# Reading an Antibody Interface, One Mutation at a Time

## The target and its site

The target is a DUF3997 domain-containing protein from the PVC group of bacteria; DUF marks a domain of unknown function. The binder is an antibody Fv, a heavy and a light variable domain. Both are numbered sequentially along each chain shown.

Target sequence: MFRYQTLLMMLSCLLIAGCGFVHDEVITGAYRLIAVDMDEQMGICYDLSDGSAAGRINETVFAYGFNNRYVVAKQHPNDDRSITYYYYLDMTKDSKYADPSDSVTGPLNEGNFALASRKLSLPTFSRILKHLQ

Starting binder, the first parent: VH: EVQLQESGPSLVKPSQTLSLTCSVTGDSITRSFWSWIRKFPGNKLEYMGYISFGGSTYYHPSLKSRISITRDTSKNQYYLQLNSVTTEDTATYYCARKSLSYWGQGTSVTVSS VL: DIVLTQSPATLSVTPGDSVSLSCRASQSVLSHLHWYQQKSHESPRLLIKYATELVSGIPSRFSGSGSGTDFTLSINSVETEDFGMYFCQQSFSAIPTFGGGTKLEIK

This is the structural model for those sequences.
């Protein structure tokens, strides 16, 4: 078991924008839902506006939602459908040069996410990619 | 608990290279951004630069020609090299995690002939 | 570079006084402004992150306010252990910068 395989290294989200992604969807603002070669690589990235993007939430994101402040996501780490992690991202603590650990909270289990959701009024998961569920 | 510890020489001669090591425990250096910061006599702080979790480096423009920040992920250490030092580089040097500001204790470096 | 200007340079007070320290940025840093305390022979200690968020373990007499370019650190009823240097730092730009500091000293 490779402990670091669960990361899809943050390097893999340093993407040159563009051509040939199997999925590229705007979430809100600079945040995009991207899969490069196959849908199981679905992650949330921050567009750096210079033709590259930086990772925020690693593969495999299968649901997300957002409001004016937060992005939320459900994730099967490296497409392990037996594990579901929850993340939330505070967009007010994020920027082009920000360390993602300032803005991104997770992995959380369902119970801890529910507590955070009540405290912070997190958005619902309005976008679900059923084939990755 | 995240802990950082600087190590290296306390005295360096002008024109030589200052080399410092930061040893990190309690976190993997591949999971965050890691910085070098220095404090001059007179209590002025300068953010020298940092290395991202992916290995990209960012340097203060005034130091860009002579600074290098590198890492060894197998040792969980990252490094500062500052070339061609002068007495103006005399300072206390800190390593720090960029996020949440975990700082080392600092190491005093004097540049003197 | 984003220049952070702290004022006053020195603030002489008696324990029990309430004080405010100013930090002004040369351009907007949104809420990416942080406050540190540094006492003699110690590493800087983070007090406030993201303009207003009190760091766990920091006494509630410390508070931060502001956004954009104008920021304030407030200390309600200064205690003897509060004397020392205070720095603001922005993390909005590619390379963070520090303010010049405010020395809080006993009157």
């Amino acid at each position: 078991m490779f402990r670091y395989q669960t990361l899809l290294m943050m390097l893999s989200c340093l993407l040159i924008a563009g051509c040939g992604f199997v999925h590229d969807e705007v979430i809100t603002g600079a945040y995009r839902l991207i899969a490069v070669d196959m849908d199981e690589q679905m992650g949330i990235c921050y567009d750096l506006s210079d033709g590259s993007a930086a990772g925020r939430i690693n593969e495999t994101v299968f649901a997300y939602g957002f409001n004016n402040r937060y992005v939320v996501a459900k994730q099967h780490p490296n497409d392990d459908r037996s594990i579901t992690y929850y993340y939330y991202l505070d967009m007010t603590k994020d920027s082009k040069y920000a360390d993602p650990s300032d803005s991104v909270t997770g992995p959380l289990n369902e119970g801890n996410f529910a507590l955070a959701s009540r405290k912070l009024s997190l958005p619902t998961f309005s976008r679900i990619l059923k084939h990755l569920q | 608990e995240v802990q950082l510890q600087e190590s290296g020489p306390s005295l360096v001669k002008p024109s030589q290279t200052l080399s410092l090591t930061c040893s990190v425990t309690g976190d993997s250096i591949t999971r965050s951004f890691w910085s070098w910061i220095r404090k001059f006599p007179g209590n002025k702080l300068e953010y020298m630069g940092y290395i991202s979790f992916g290995g990209s480096t960012y340097y203060h423009p005034s130091l860009k020609s002579r600074i290098s920040i590198t890492r060894d992920t197998s040792k969980n250490q990252y490094y500062l090299q500052l070339n061609s030092v002068t007495t103006e580089d005399t300072a206390t040097y800190y390593c720090a995690r960029k996020s949440l500001s975990y700082w080392g204790q600092g190491t005093s470096v004097t540049v003197s002939s | 570079d984003i220049v952070l200007t702290q004022s006053p340079a020195t603030l002489s007070v008696t324990p029990g006084d309430s004080v405010s320290l100013s930090c002004r940025a040369s351009q907007s840093v949104l809420s990416h402004l942080h406050w540190y305390q540094q006492k003699s022979h110690e590493s800087p200690r983070l007090l406030i992150k993201y303009a207003t968020e009190l760091v766990s373990g920091i006494p509630s007499r410390f508070s931060g306010s502001g956004s954009g370019t104008d920021f304030t650190l407030s200390i309600n009823s200064v205690e003897t252990e509060d004397f020392g240097m205070y720095f603001c730092q922005q993390s909005f730009s590619a390379i963070p910068t520090f303010g010049g500091g405010t020395k809080l000293e006993i009157k």

The site is a short, polar stretch of the target, Thr92 to Asp102, part helix and part loop. It holds one base, Lys93, three acids, Asp94, Asp99 and Asp102, and an exposed ring, Tyr97. Binder residues carry the prefix H: or L:, and residues without a prefix belong to the target.

In the parent, H:Phe33 and H:Phe53 lie against Pro100, while H:Ser99 hydrogen-bonds to Ser101 and Asp102. On the light chain, L:His32 and L:Tyr50 cover Lys93, L:Glu53 forms a salt bridge with it, and L:Ala94 rests on Tyr97.

All structures and binding changes here are computed by a structure prediction model; nothing was measured in the lab.

## Tyr97 and the Lys93 patch

Candidate 1 carries H:Lys98 to Arg and L:Ala94 to Ser. H:Lys98 only grazes Tyr97; L:Ala94 packs against it. Does this pair cost us anything in binding to the target?

Prediction: Yes, some binding is lost, and the parent stays. H:Arg98 now hydrogen-bonds to the backbone of Tyr97, and L:Ser94 still packs on the ring. These contacts don't explain the loss.

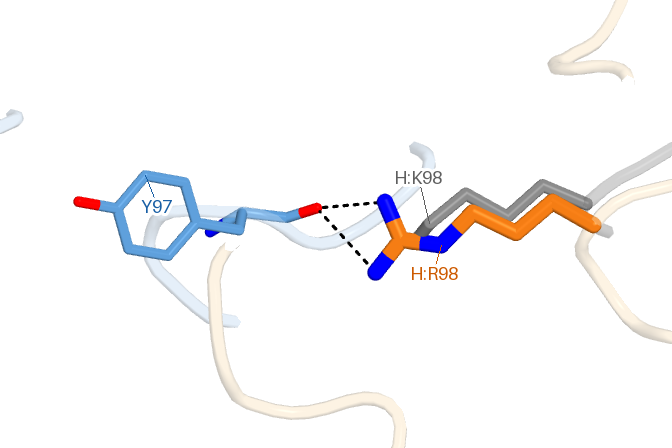
H:Lys98 to Arg beside target Tyr97, with the old side chain in gray, the new one in orange and the target in blue. Each close-up shows one of several predicted models, with close polar atoms joined by dashes; the text counts only contacts that most of the models share.

Candidate 2 combines H:Tyr50 to Ser, H:Ser99 to Arg and L:Tyr50 to Leu. H:Tyr50 brushes Tyr97, H:Ser99 bonds to Ser101 and Asp102, and L:Tyr50 packs on Lys93 and Asp102 and hydrogen-bonds to the latter. Do these mutations weaken or strengthen binding to the target?

Prediction: They weaken it greatly; the parent stays. The model finds no trustworthy placement, so the new contacts are unknown. One possible factor is size: Arg is far longer than the Ser it replaces.

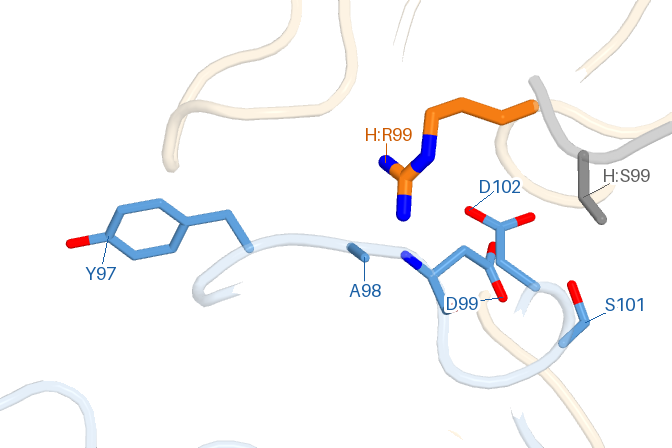
H:Ser99 to Arg near target Tyr97, Ala98, Asp99, Ser101 and Asp102.

Candidate 3 has H:Gly54 to Ile, L:His32 to Trp and L:Ser93 to Asp. H:Gly54 has no steady contact and L:Ser93 only grazes Tyr97, but L:His32 hydrogen-bonds to the backbone of Thr92 and packs on Lys93 and Asp94. Is this variant worth pursuing for binding?

Prediction: No, it binds much worse, and the parent is kept. Again the docking is unresolved. Trp is bulkier than His, which may disturb the fit, but the three changes can't be separated.

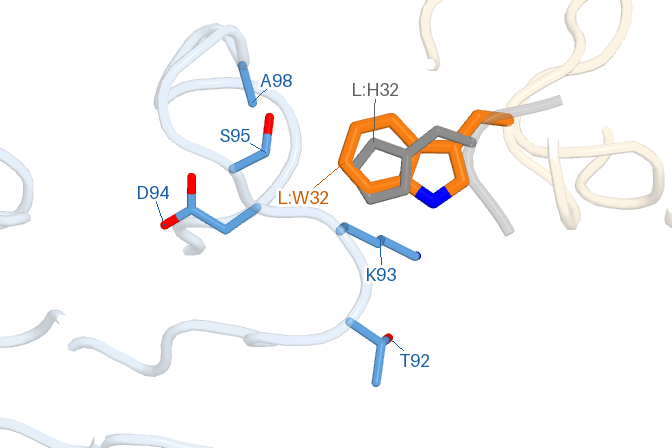
L:His32 to Trp near target Thr92, Lys93, Asp94, Ser95 and Ala98.

## The heavy chain from Asp99 to Asp102

Candidate 4 changes H:Phe33 to Tyr, H:Tyr50 to Arg and H:Phe53 to Leu. H:Phe33 packs on Asp99 and Pro100, and its backbone hydrogen-bonds to Asp99. H:Tyr50 brushes Tyr97, and H:Phe53 packs on Pro100. How would these mutations change the binder's engagement with the target?

Prediction: They weaken engagement severely; the parent is unchanged. With no reliable arrangement to inspect, the blame can't be assigned to any one of them.

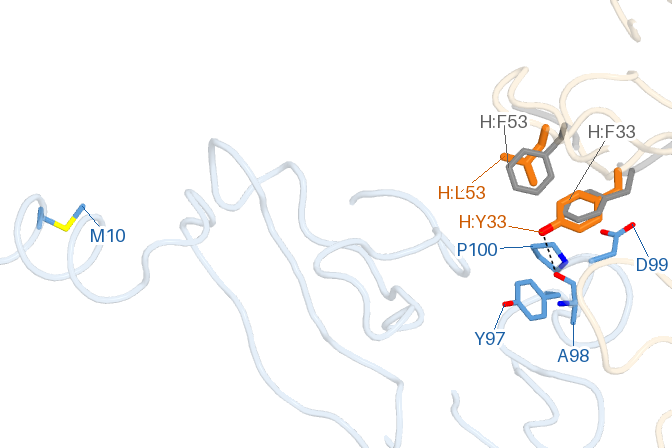
H:Phe33 to Tyr and H:Phe53 to Leu near target Met10, Tyr97, Ala98, Asp99 and Pro100.

Candidate 5 tests H:Phe33 to Leu, H:Phe53 to Ser and H:Ser99 to Gly. The two Phe residues supply the packing around Pro100, and H:Ser99 the hydrogen bonds to Ser101 and Asp102. Assess whether this set damages binding to the target.

Prediction: It does; binding suffers heavily, and the parent remains. The binder's position is uncertain. Gly has no side chain to replace the hydrogen bonds of Ser, which may contribute.

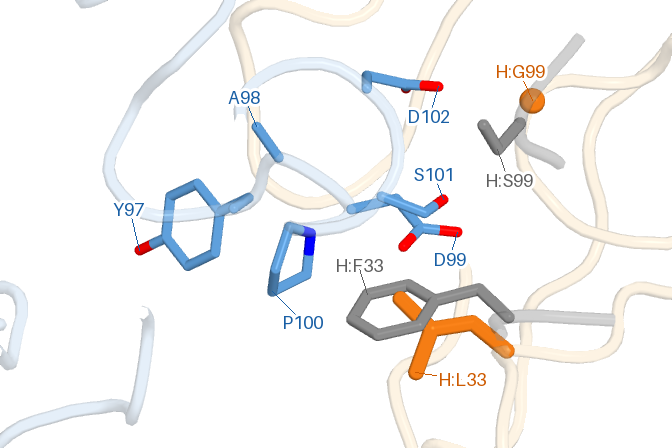
H:Phe33 to Leu and H:Ser99 to Gly near target Tyr97, Ala98, Asp99, Pro100, Ser101 and Asp102.

Candidate 6 pairs H:Tyr50 to Met with H:Ser99 to Ala. H:Tyr50 has only its light touch on Tyr97; H:Ser99 has its bonds to Ser101 and Asp102. Do these two cost us anything in binding to the target?

Prediction: Yes, much of the binding is lost, so the parent holds its place. No dependable contacts emerge. Ala is close to Ser in size but lacks the hydroxyl, so lost hydrogen bonding is a plausible part of the cost.

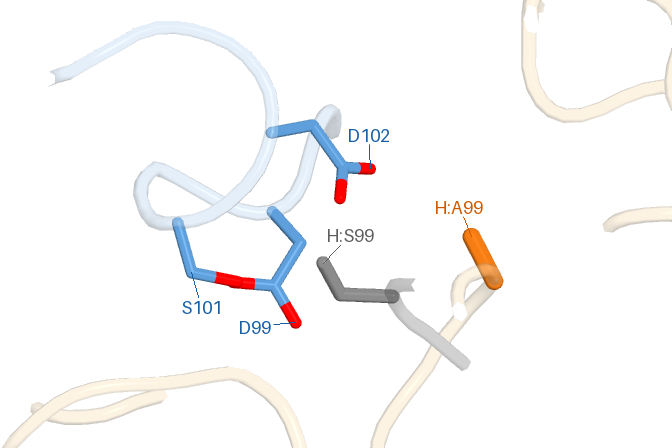
H:Ser99 to Ala near target Asp99, Ser101 and Asp102.

## Both chains across the acidic stretch

Candidate 7 joins H:Ser32 to Gly, H:Ser56 to Trp and L:Tyr50 to Asn. H:Ser32 grazes Asp99 and Ser101, H:Ser56 has no steady contact, and L:Tyr50 packs on Lys93 and Asp102 and hydrogen-bonds to Asp102. Does this trio weaken or strengthen binding to the target?

Prediction: It weakens binding greatly; the parent stays. The modelled complex is too uncertain to read. Asn is polar but has no ring to lay against Lys93, which may matter here.

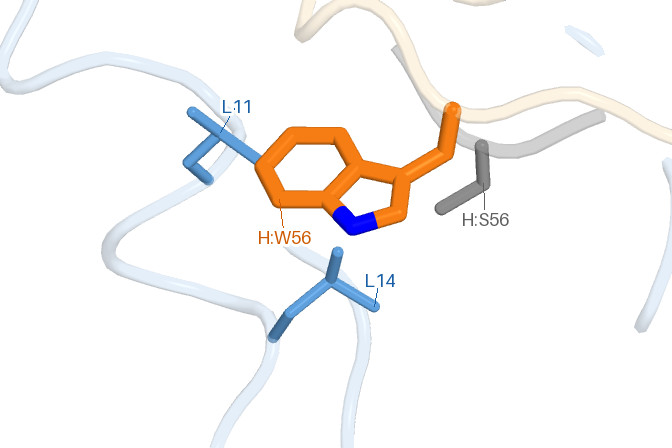
H:Ser56 to Trp, with the variant laid onto the earlier design's pose, near target Leu11 and Leu14.

Candidate 8 takes H:Phe53 to His and L:Ser93 to Ile. H:Phe53 packs on Pro100, and L:Ser93 just reaches Tyr97. Is it worth pursuing for binding?

Prediction: No, it binds far worse, and the parent is retained. The model can't place it with confidence, and nothing shows which change does the harm.

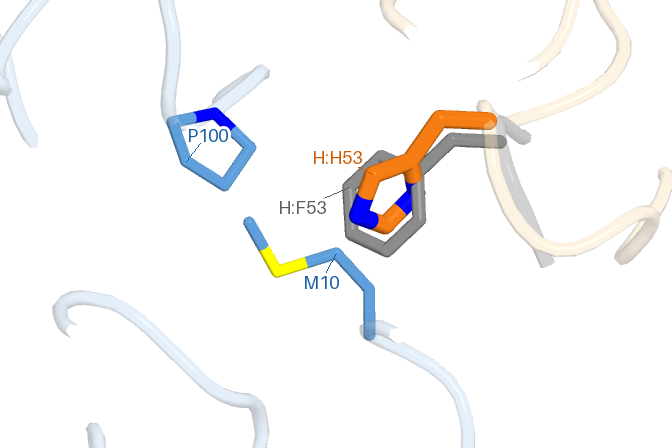
H:Phe53 to His, with the variant laid onto the earlier design's pose, near target Met10 and Pro100.

Candidate 9 brings together H:Phe33 to Ser, L:Ser93 to Gly and L:Ala94 to Ser. H:Phe33 packs on Asp99 and Pro100 and has a backbone hydrogen bond to Asp99. L:Ser93 grazes Tyr97, and L:Ala94 packs on it. How would these mutations change the binder's engagement with the target?

Prediction: They strengthen engagement greatly, and this candidate becomes the parent. H:Ser33 keeps the backbone bond and adds a side-chain hydrogen bond to Asp99, while H:Phe53 now packs on Asp99 too. The light-chain contacts with Tyr97 persist, but L:Tyr50 lets go of Asp102. A small, polar residue probably suits the spot beside Asp99, though the three mutations share the credit.

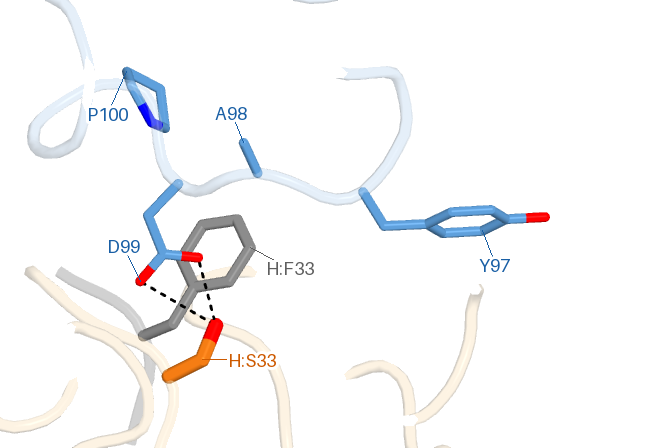
H:Phe33 to Ser near target Tyr97, Ala98, Asp99 and Pro100.

## The light chain's third loop and its neighbours

Candidate 10 alters L:His32 to Gln, L:Phe92 to Ser and L:Ser94 to Val. L:His32 bonds to the backbone of Thr92 and packs on Lys93 and Asp94, L:Phe92 packs on Ser95, and L:Ser94 packs on Tyr97. Assess whether this damages binding to the target.

Prediction: It does; binding drops sharply, and the parent stays. No clear interface forms. Ser at L:92 gives up a large hydrophobic surface, one possible cause among three changes.

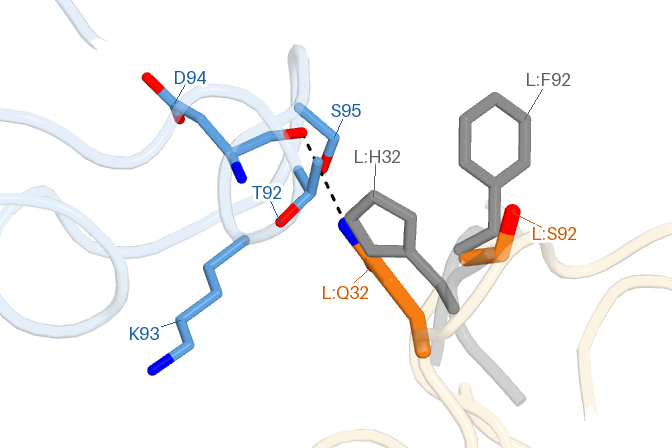
L:His32 to Gln and L:Phe92 to Ser near target Thr92, Lys93, Asp94 and Ser95.

Candidate 11 has H:Ser101 to Gly and L:Phe92 to Leu. H:Ser101 makes no steady contact; L:Phe92 packs on Ser95. Does this pair cost us anything in binding to the target?

Prediction: No, it gains binding, and it is the new parent. L:Leu92 only skims Ser95 and Tyr97, and H:Gly101 touches nothing steadily. Elsewhere, H:Ser99 now hydrogen-bonds to Asp99 and Asp102, which may account for the gain. Neither mutation can be credited alone.

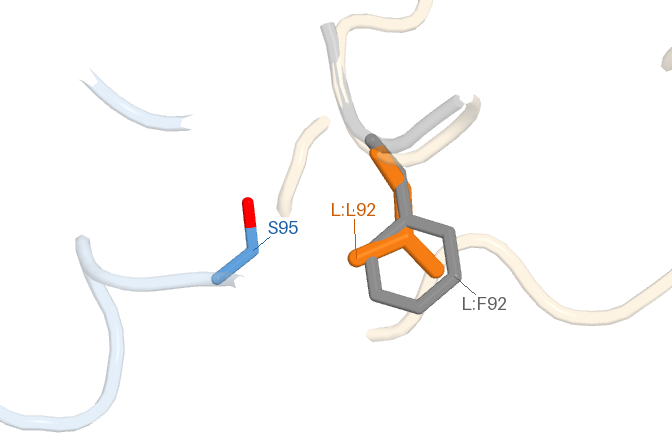
L:Phe92 to Leu beside target Ser95.

Candidate 12 makes H:Phe53 to Trp, H:Ser99 to Arg and L:Leu92 to Arg. H:Phe53 packs on Asp99 and Pro100, H:Ser99 bonds to Asp99 and Asp102, and L:Leu92 skims Ser95 and Tyr97. Do these mutations weaken or strengthen binding to the target?

Prediction: They weaken it greatly, so the parent stands. The binder shifts. H:Trp53 packs on Ser12 and Pro100, H:Arg99 packs on Tyr97 and bonds to its backbone, and L:Arg92 lightly meets Asp94, Ser95 and Tyr97. H:Lys98 trades its bond to the Tyr97 backbone for a hydrogen bond to Ser101 and a salt bridge with Asp102. Such a list doesn't explain the loss; new contacts don't guarantee better predicted binding.

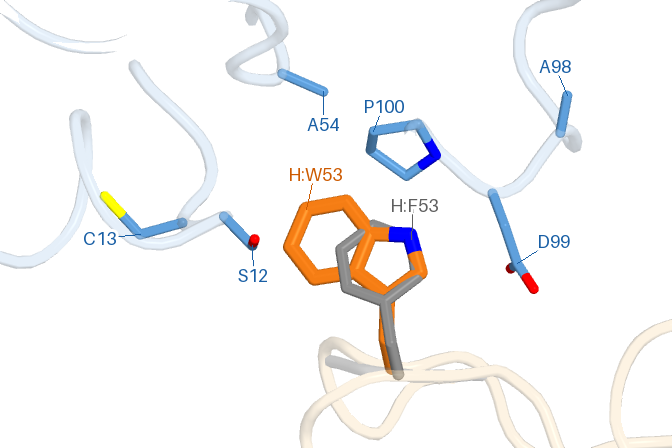
H:Phe53 to Trp near target Ser12, Cys13, Ala54, Ala98, Asp99 and Pro100.

Candidate 13 swaps H:Ser99 to Gln and L:Leu92 to Ile. H:Ser99 bonds to Asp99 and Asp102; L:Leu92 skims Ser95 and Tyr97. Is the variant worth pursuing for binding?

Prediction: No, it binds worse, and the parent is kept. The binder shifts again. H:Gln99 bonds to Asp99 and Ser101 but not Asp102, while L:Ile92 touches what Leu did. The longer Gln may fit less well than Ser.

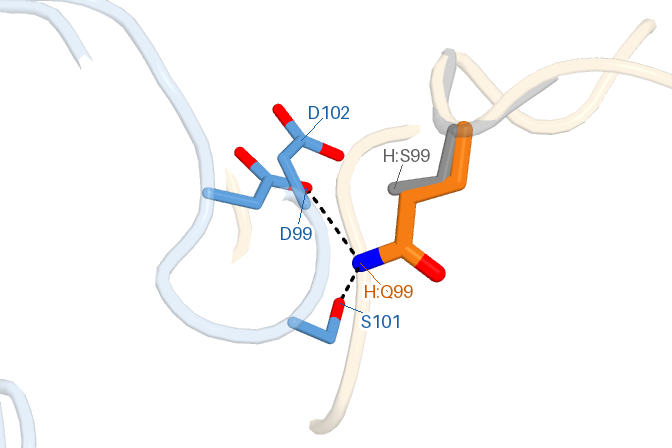
H:Ser99 to Gln, with the old binder laid onto the new pose, near target Asp99, Ser101 and Asp102.

Candidate 14 sets H:Phe53 to Ser and L:Ser94 to Glu. H:Phe53 packs on Asp99 and Pro100; L:Ser94 packs on Tyr97. How would these mutations change the binder's engagement with the target?

Prediction: They leave engagement about unchanged, and the parent stays. H:Ser53 has no steady contact, but L:Glu94 packs on Tyr97 and hydrogen-bonds to it, and H:Ser99 gains a bond to Ser101. These gains may offset the lost packing.

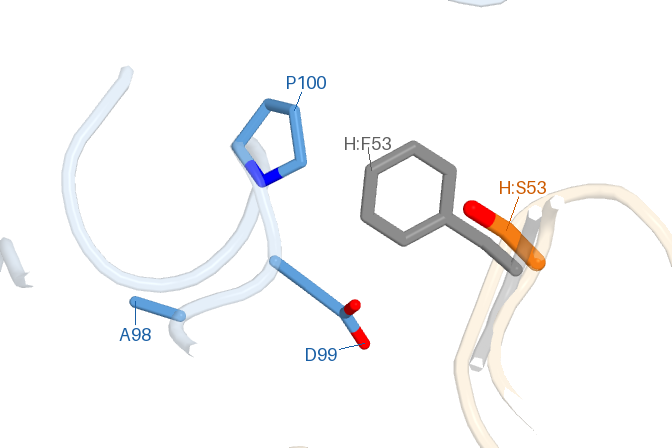
H:Phe53 to Ser near target Ala98, Asp99 and Pro100.

The best design overall is therefore candidate 11, predicted to bind far better than the starting binder. It carries H:Phe33 to Ser, H:Ser101 to Gly, L:Phe92 to Leu, L:Ser93 to Gly and L:Ala94 to Ser.

Final binder: VH: EVQLQESGPSLVKPSQTLSLTCSVTGDSITRSSWSWIRKFPGNKLEYMGYISFGGSTYYHPSLKSRISITRDTSKNQYYLQLNSVTTEDTATYYCARKSLGYWGQGTSVTVSS VL: DIVLTQSPATLSVTPGDSVSLSCRASQSVLSHLHWYQQKSHESPRLLIKYATELVSGIPSRFSGSGSGTDFTLSINSVETEDFGMYFCQQSLGSIPTFGGGTKLEIK

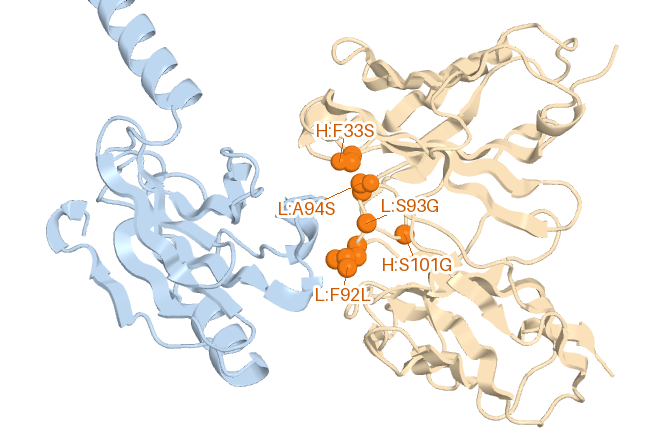
The whole final complex, with the target in pale blue, the binder in pale orange and the side chains that differ from the start as orange spheres.

## What this target wants from a binder

The predictions favor small, polar side chains facing the acids. Ser at H:33 and H:99 hydrogen-bonds to Asp99, and H:Ser99 also reaches Asp102. Every set that replaced H:Ser99, with Gly, Ala, Gln or Arg, did worse, though never as a lone change. At H:33, Ser came with a large gain, while Tyr and Leu appeared only in losing sets.

Around Lys93, they favor keeping L:His32, L:Tyr50 and the acid L:Glu53. Replacements at the first two appeared only in heavy losses, always with other changes; L:Glu53 was never varied. L:Tyr50's contact with Asp102 seems dispensable, since it disappeared as predicted binding improved.

Against Tyr97, L:94 can be Ser, and Glu looks tolerable. H:Lys98 supports the same spot by bonding to the backbone of Tyr97. At L:92, Leu is the best supported choice; Ser, Arg and Ile all came in losing sets.

H:Phe53 packs on Pro100 and Asp99, yet Ser there was roughly neutral when paired with L:Glu94, so that packing may be replaceable. Leu, His and Trp fared badly there, in mixed sets.

What to avoid, on this evidence, is long side chains at H:99, loss of its hydroxyl, and disturbing the cover over Lys93. Because mutations always came in groups, testing them singly is the natural next step.